Client: The target is a histidine kinase from Cytophagales, possibly just one domain of it: MPRPIHCILLIDDDPDDNFIHQLIIDESDQCDQVRVVTSGTQALTYLQETSHPEYSKPDVLFVDINMPGMNGFEFLAEYQQLDAPLKGQVVVVMLTTSISMLDRQRANALPEINMFRSKPLTTTLLNELVATYFS

The starting minibinder is: MSEKEEVLKLLAEIIYQYWQTYKSIRKYIKKKSNNKKKNKKFLKKIIKIQIEKLKEVYEELKKEYKGLLENVSFEDVAEEFLEMVKESE

Modelled complex:
């Protein structure tokens, strides 16, 4: 039986975080499938290759700020330039270890970010996300 | 609340969230397997990862809030997390 969330895309270069977060998503039983990319560039490629056999349109993006090359904010700037059908009805969550006041203020100023939360991903956060956006 | 009290509260909330994540994973693993030895080995790996992540966050807090965590060592943070793990068993 399908869950409230069909697909979560994890956008994070840290394999331990990806490992932990996948376990939490699995435990929550809120999501049918998880896709993982390890850079902002890889995320943009994934989101645009909709004919690829492994493609699943994400309902939720979990975006880390501190990624080498293209950081989370730079990724979101490029993401906003994508065609509207690629972005429709997607919940964007910045999930990060950053405690920088500047990062928090920047995230609060961006309407495209639905939630800004610190790591680790918790089942409490997933329940909040489902209640707010998938009820 | 003083700035120091705010930072200490933030640290406590972070430790609690890392413990919550561990607890959720433990629940999931116990549902998937009745093998206590295998589960214990897997959960030790999870604890090690959580401690390593707590260290990263602790160092970031010290950098961001210089002088406000001088009386709290990472060993204190790790001990609090491990006590929560132990008490929840």
């Amino acid at each position: 039986m399908p869950r409230p969330i069909h697909c979560i895309l994890l956008i994070d270069d840290d394999p331990d975080d990806n490992f932990i977060h996948q376990l939490i998503i699995d435990e929550s039983d809120q999501c049918d499938q998880v896709r993982v990319v390890t850079s902002g560039t890889q995320a943009l490629t994934y989101l645009q290759e909709t004919s690829h056999p492994e493609y699943s349109k994400p309902d939720v993006l979990f975006v880390d700020i501190n990624m080498p090359g293209m950081n989370g904010f730079e990724f979101l700037a490029e993401y906003q330039q994508l065609d509207a059908p690629l972005k429709g009805q997607v919940v964007v969550v910045m999930l990060t270890t950053s405690i920088s006041m500047l990062d928090r203020q920047r995230a609060n100023a961006l309407p495209e970010i639905n939630m800004f939360r610190s790591k680790p991903l918790t089942t409490t956060l997933l329940n909040e996300l489902v209640a707010t956006y998938f009820s | 609340m003083s700035e120091k009290e705010e930072v200490l509260k933030l640290l406590a909330e972070i430790i609690y969230q890392y413990w919550q994540t561990y607890k959720s994973i433990r629940k999931y693993i116990k549902k998937k397997s009745n093998n206590k030895k295998k589960n214990k080995k897997f959960l030790k790996k999870i604890i090690k990862i959580q401690i390593e992540k707590l260290k990263e966050v602790y160092e970031e807090l010290k950098k961001e809030y210089k002088g406000l965590l001088e009386n709290v060592s990472f060993e204190d943070v790790a001990e609090e997390f491990l006590e929560m793990v132990k008490e929840s068993e």

Consultant: All structures and binding effects here are computed predictions, not measurements.

Client: What does Y28→L/Y65→F do? Binder Y28 lies against target L23, D26 and E27, and binder Y65 against target I99.

Consultant: Predicted binding is greatly reduced, and no reliable bound arrangement emerges. Both mutations remove a hydroxyl and leucine also gives up the ring, but their effects cannot be separated. The starting design remains the reference.

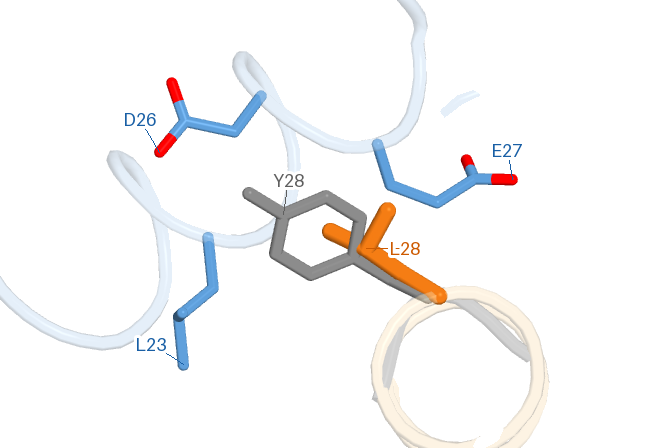
Y28→L is overlaid on the earlier pose near target L23, D26 and E27, with the old side chain gray, the new one orange and target residues blue. In every panel, a dashed line is a polar contact in that particular model; the discussion ignores those that don't recur across predictions.

Client: And Y18→H/L61→I? Binder Y18 touches target K119 and P120, while binder L61 touches target I99.

Consultant: Computed binding goes up, and both mutations enter the reference. H18 keeps only the P120 contact, and I61 still meets I99. Binder Q17 gains hydrogen bonds to target S118 and the P120 backbone. A smaller ring may let the first helix settle closer, though either mutation could be responsible.

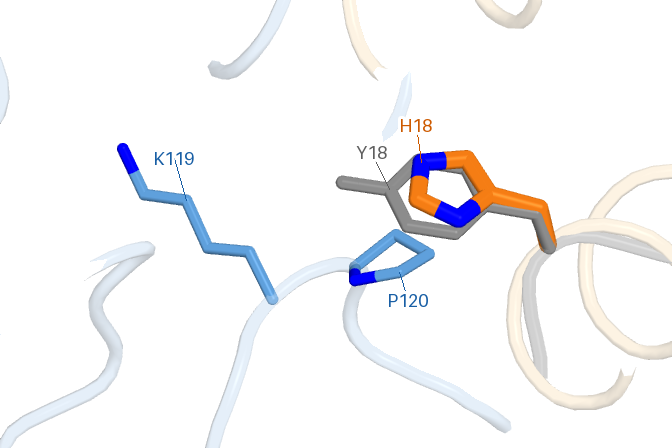
Y18→H is shown beside target K119 and P120.

Client: Binder K53 forms salt bridges with target D14 and D17. What about K53→R?

Consultant: It is predicted to bind worse. Arginine adds a bridge to target D16, but binder Q17 loses its bonds to the target backbone. The bulkier group may shift the binder, so the reference keeps lysine.

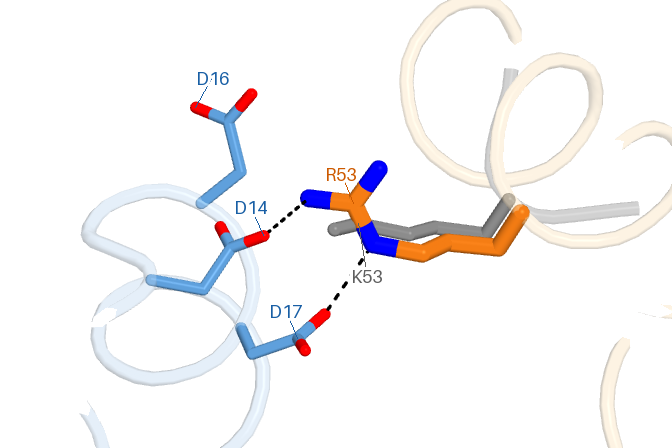
K53→R is shown with target D14, D16 and D17.

Client: How does Q20→N/E60→V fare? Binder Q20 grazes target T122 and T124, and binder E60 rests on target I99, hydrogen bonding to its backbone.

Consultant: The calculation strongly disfavors it and finds no dependable pose, so it is dropped. Asparagine shortens the reach and valine cannot make that hydrogen bond, but neither is tested alone.

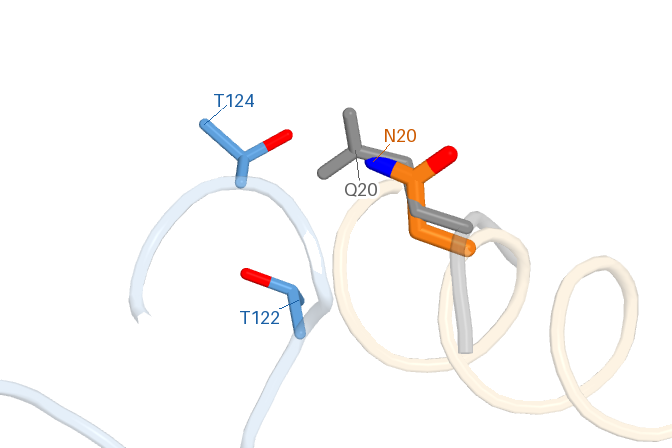
Q20→N is overlaid on the earlier pose near target T122 and T124.

Client: What if K53→I replaces the binder lysine that pairs with target D14 and D17?

Consultant: Computed binding falls sharply, with no convincing complex, and lysine stays. Isoleucine probably leaves those aspartates facing a greasy group with nothing to balance their charge.

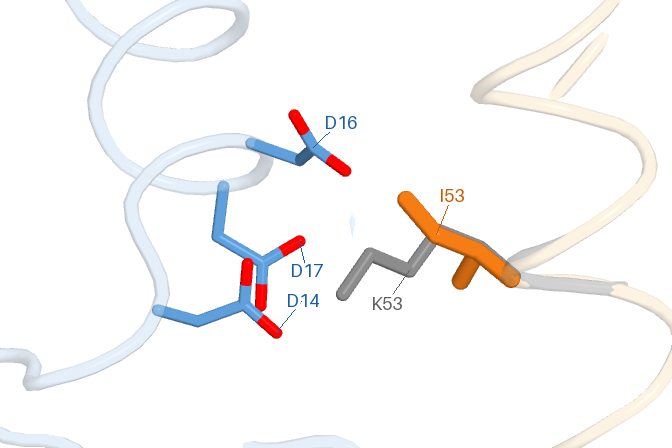
K53→I is overlaid on the earlier pose near target D14, D16 and D17.

Client: Binder I49, on the second helix, sits against target D16, F19 and I20. What happens with I49→V?

Consultant: Predicted binding is reduced, so isoleucine is retained. Valine no longer reaches F19, and binder Q17 loses its bonds to the target backbone. One carbon fewer seems to loosen the hydrophobic fit.

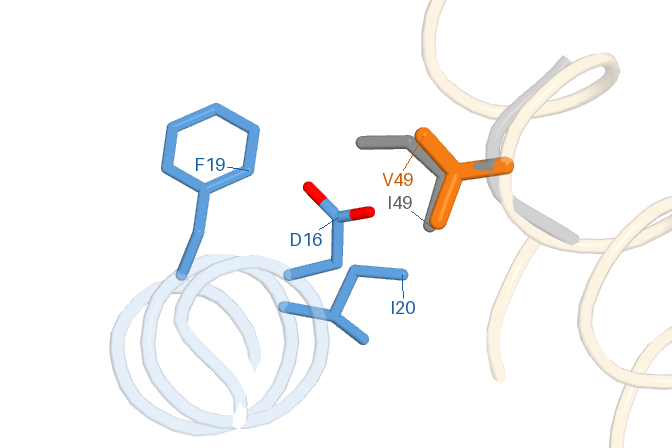
I49→V is shown against target D16, F19 and I20.

Client: And I61→M, where the binder touches target I99?

Consultant: Predicted binding is essentially unchanged, and the reference stands. Methionine also contacts I99, suggesting that more than one nonpolar shape fits.

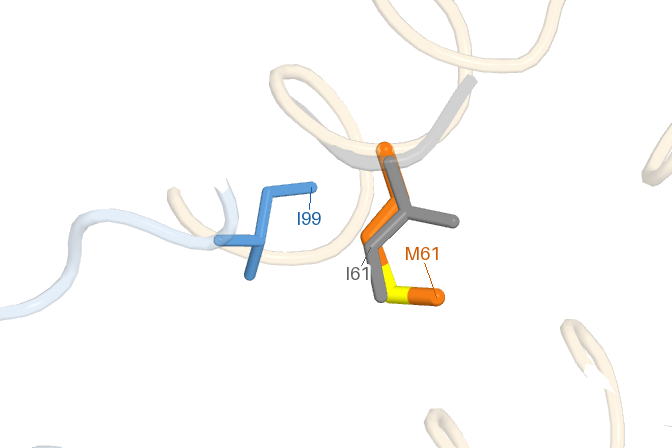
I61→M is shown beside target I99.

Client: What about E60→D, shortening the binder glutamate that bonds to the backbone of target I99?

Consultant: The calculation has no real preference, so E60 stays. Aspartate only brushes I99 and loses the hydrogen bond, which therefore looks dispensable.

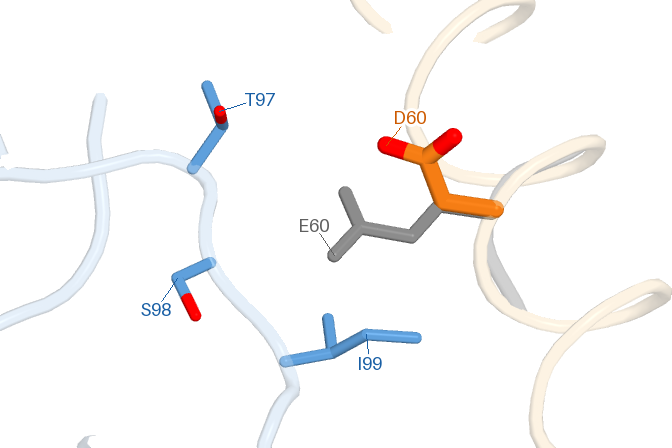
E60→D is shown near target T97, S98 and I99.

Client: Take Q17→N/Y65→R. Binder Q17 hydrogen bonds to target S118 and P120 and touches T122; binder Y65 rests on target I99.

Consultant: Computed binding holds about level, and neither is adopted. N17 touches P120 and T122 without the hydrogen bonds, while R65 skims target I99 and M101. The contacts don't explain why these losses cost so little, but they caution against treating the Q17 bonds as essential.

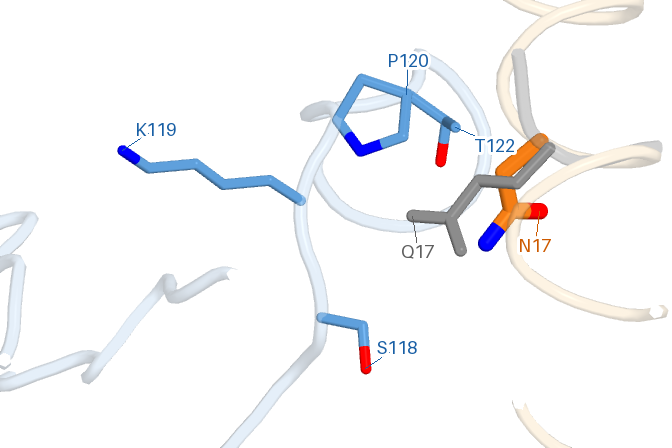
Q17→N is shown with target S118, K119, P120 and T122.

Client: Binder S24 lightly touches target I24, E27 and T123. How does S24→Y do?

Consultant: It is predicted to bind much worse and is set aside. Tyrosine lies against T123, but binder Q17 loses its hydrogen bonds. The ring is probably too large for this spot and displaces the helix.

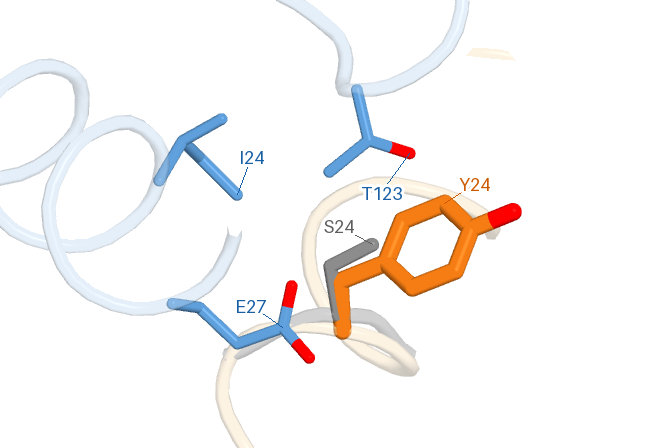
S24→Y is shown among target I24, E27 and T123.

Client: What does E60→S do to the binder position that contacts target I99 and its backbone?

Consultant: Predicted binding is improved, and this candidate becomes the reference. Serine hardly touches I99, but binder E3, L10 and I14 gain contacts with target M101, R104 and S118, respectively. Binder Q17 loses its bond to the S118 side chain, and binder I49 loses target I20. Since aspartate brings no gain, a residue that is both small and uncharged may be what lets the binder reseat.

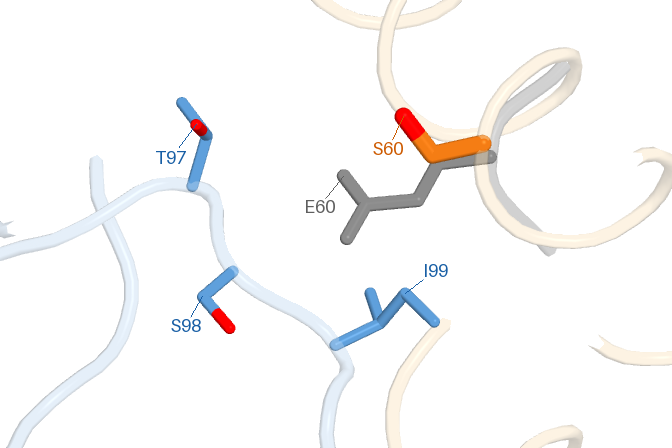
E60→S is shown near target T97, S98 and I99.

Client: And Q20→E/E56→L? Binder Q20 skims target T122 and T124, and binder E56 sits near the like charge of target D14.

Consultant: Computed binding barely moves, leaving the reference as it is. E20 hydrogen bonds to T124, and L56 has no lasting target contact. Adding bonds and removing a likely repulsion sound useful, yet together they bring no clear gain.

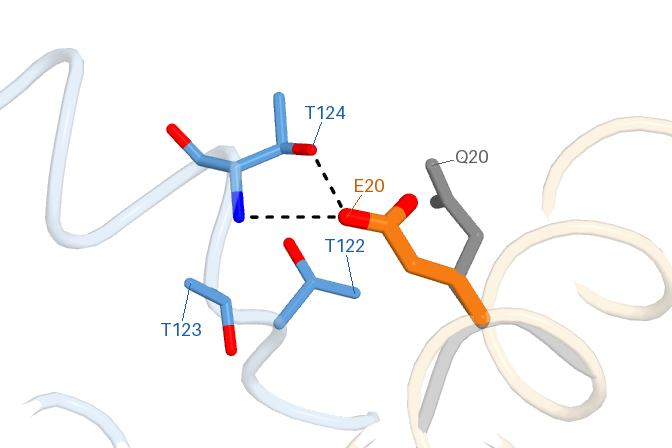
Q20→E is shown beside target T122, T123 and T124.

Client: What about I14→K/F42→I? Binder I14 contacts target S118, and binder F42 covers target F19 and L23.

Consultant: The pair is disfavored by the calculation and is not kept. K14 hydrogen bonds to S118, but I42 loses touch with the target, and binder E3 and L10 lose contacts too. Uncovering the hydrophobic patch is a plausible cost, though the lysine may contribute.

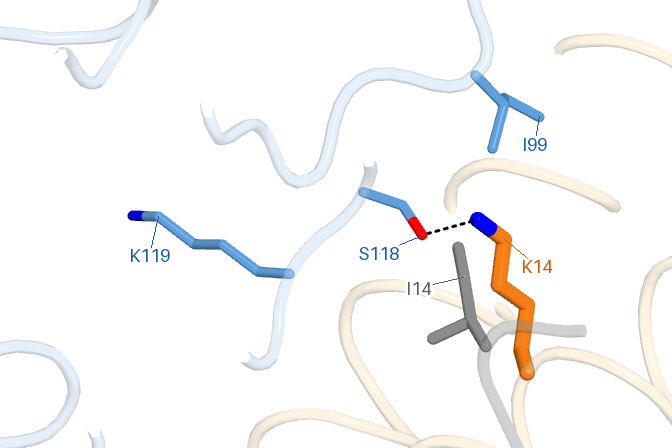
I14→K is shown with target I99, S118 and K119.

Client: How about Q20→E/V57→T? Binder Q20 is at the edge of target T122 and T124, and binder V57 just reaches target I99.

Consultant: Predicted binding is about the same, so neither carries forward. E20 again bonds to T124. Threonine, similar in shape to valine, keeps the faint I99 contact, which may explain why its hydroxyl is tolerated.

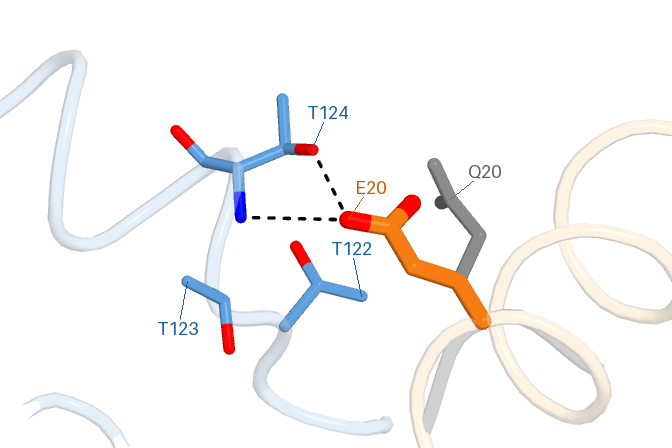
Q20→E is shown near target T122, T123 and T124.

Client: And Q20→N/E64→R? Besides binder Q20 grazing those target threonines, this involves binder E64, which lies against target I99.

Consultant: Computed binding drops steeply, and the reference holds. Neither new residue keeps a steady target contact, and binder Q17 loses its bonds to the target backbone. Both candidates containing N20 fare very poorly, which makes it suspect, but each carries a second mutation.

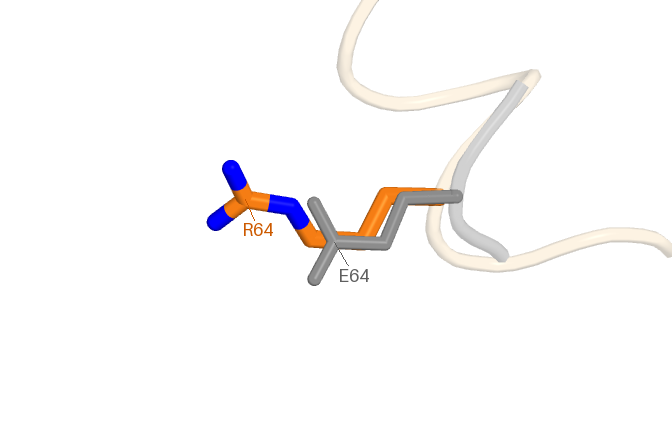
E64→R is shown with the old binder overlaid on the new pose and no target residue near enough to draw.

Client: What comes of H18→F/Y28→N? Binder H18 touches target P120, and binder Y28 spans target L23, D26 and E27.

Consultant: This candidate is predicted to bind worse and is discarded. F18 adds target K119, while N28 hydrogen bonds to D26 and E27 but leaves L23. Binder K31 and K32 gain salt bridges, yet binder E3 and L10 lose their contacts. The new polar links may not repay the lost packing, although F18 could share the blame.

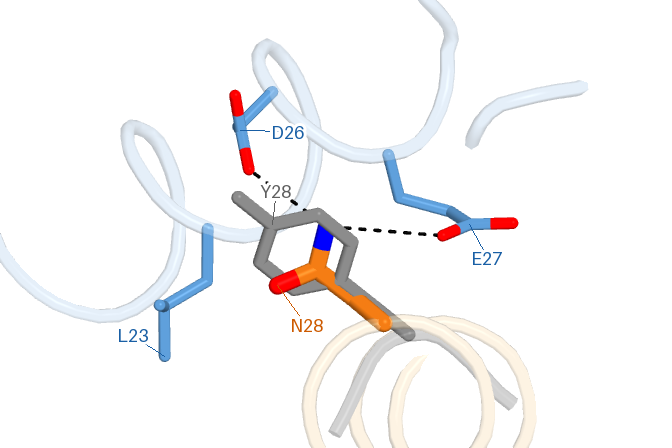
Y28→N is shown with target L23, D26 and E27.

Client: What does Q20→E do alone, starting from that light contact with target T122 and T124?

Consultant: Predicted binding is effectively unchanged, so glutamine stays. Glutamate bonds to the side chain and backbone of T124, while binder L10 loses target R104. The new bonds may merely replace ones made with water.

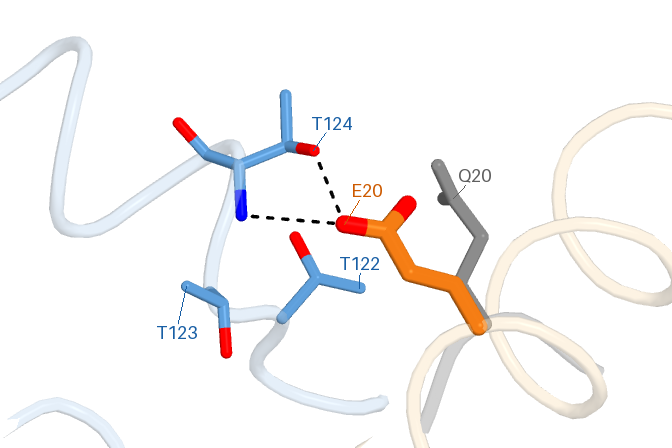
Q20→E is shown on its own by target T122, T123 and T124.

Client: Binder I51 has no steady contact with the target. What about I51→V?

Consultant: The calculation rates them about equally, and I51 remains. Valine makes no target contact either, consistent with a position outside the interface.

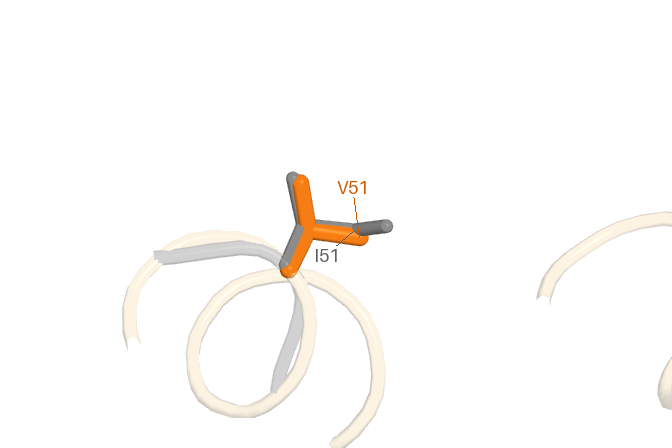
I51→V is shown with no target residue close enough to draw.

Client: And I14→G/K27→N? Binder I14 rests on target S118, and binder K27 forms a salt bridge with target E27.

Consultant: Computed binding goes down, and the pair is rejected. Both contacts vanish, along with the bonds from binder Q17 to the target backbone. Glycine may also weaken the helix, but the individual costs are unresolved.

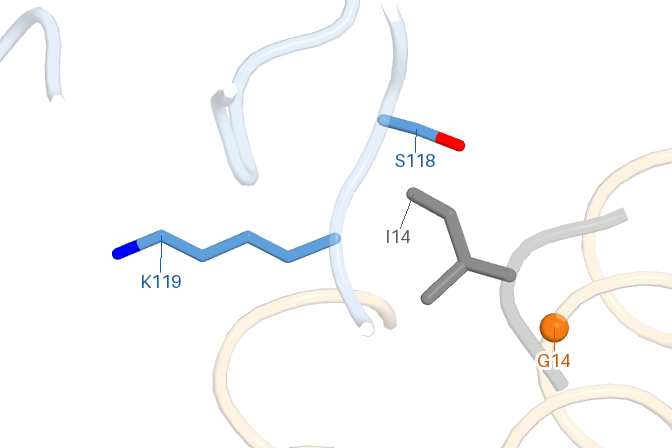
I14→G is shown near target S118 and K119.

Client: Which design comes out best overall?

Consultant: The one carrying Y18→H/E60→S/L61→I, predicted to bind far better than the start, with a confidently modelled interface: MSEKEEVLKLLAEIIYQHWQTYKSIRKYIKKKSNNKKKNKKFLKKIIKIQIEKLKEVYESIKKEYKGLLENVSFEDVAEEFLEMVKESE

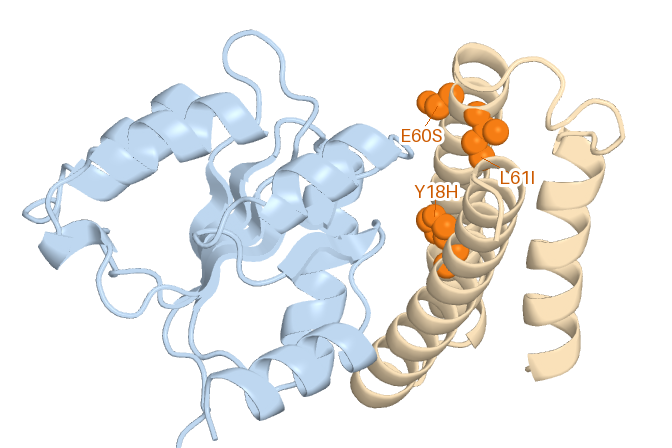
The final complex shows the target in pale blue, the binder in pale orange and the mutated side chains as orange spheres.

Client: So what does this target want from a binder?

Consultant: The predictions favor hydrophobic cover over target F19, I20, L23 and I24, supplied by binder I25, Y28, F42, I46 and I49. They favor lysine at binder 53, facing target D14 and D17, over either arginine or isoleucine. Binder Q17, H18 and T21 meet the target stretch from S118 to T122, with I14 alongside and K27 pairing with target E27, though these positions are either untested or changed only in pairs. Near target I99, the preference is for small, neutral serine at binder 60 and a nonpolar residue at 61.

The calculations argue against bulk at binder 24 and trimming 49, and less conclusively against asparagine at 20 or losing the rings at 28 and 42. Extra hydrogen bonds or salt bridges alone do not reliably improve predicted binding.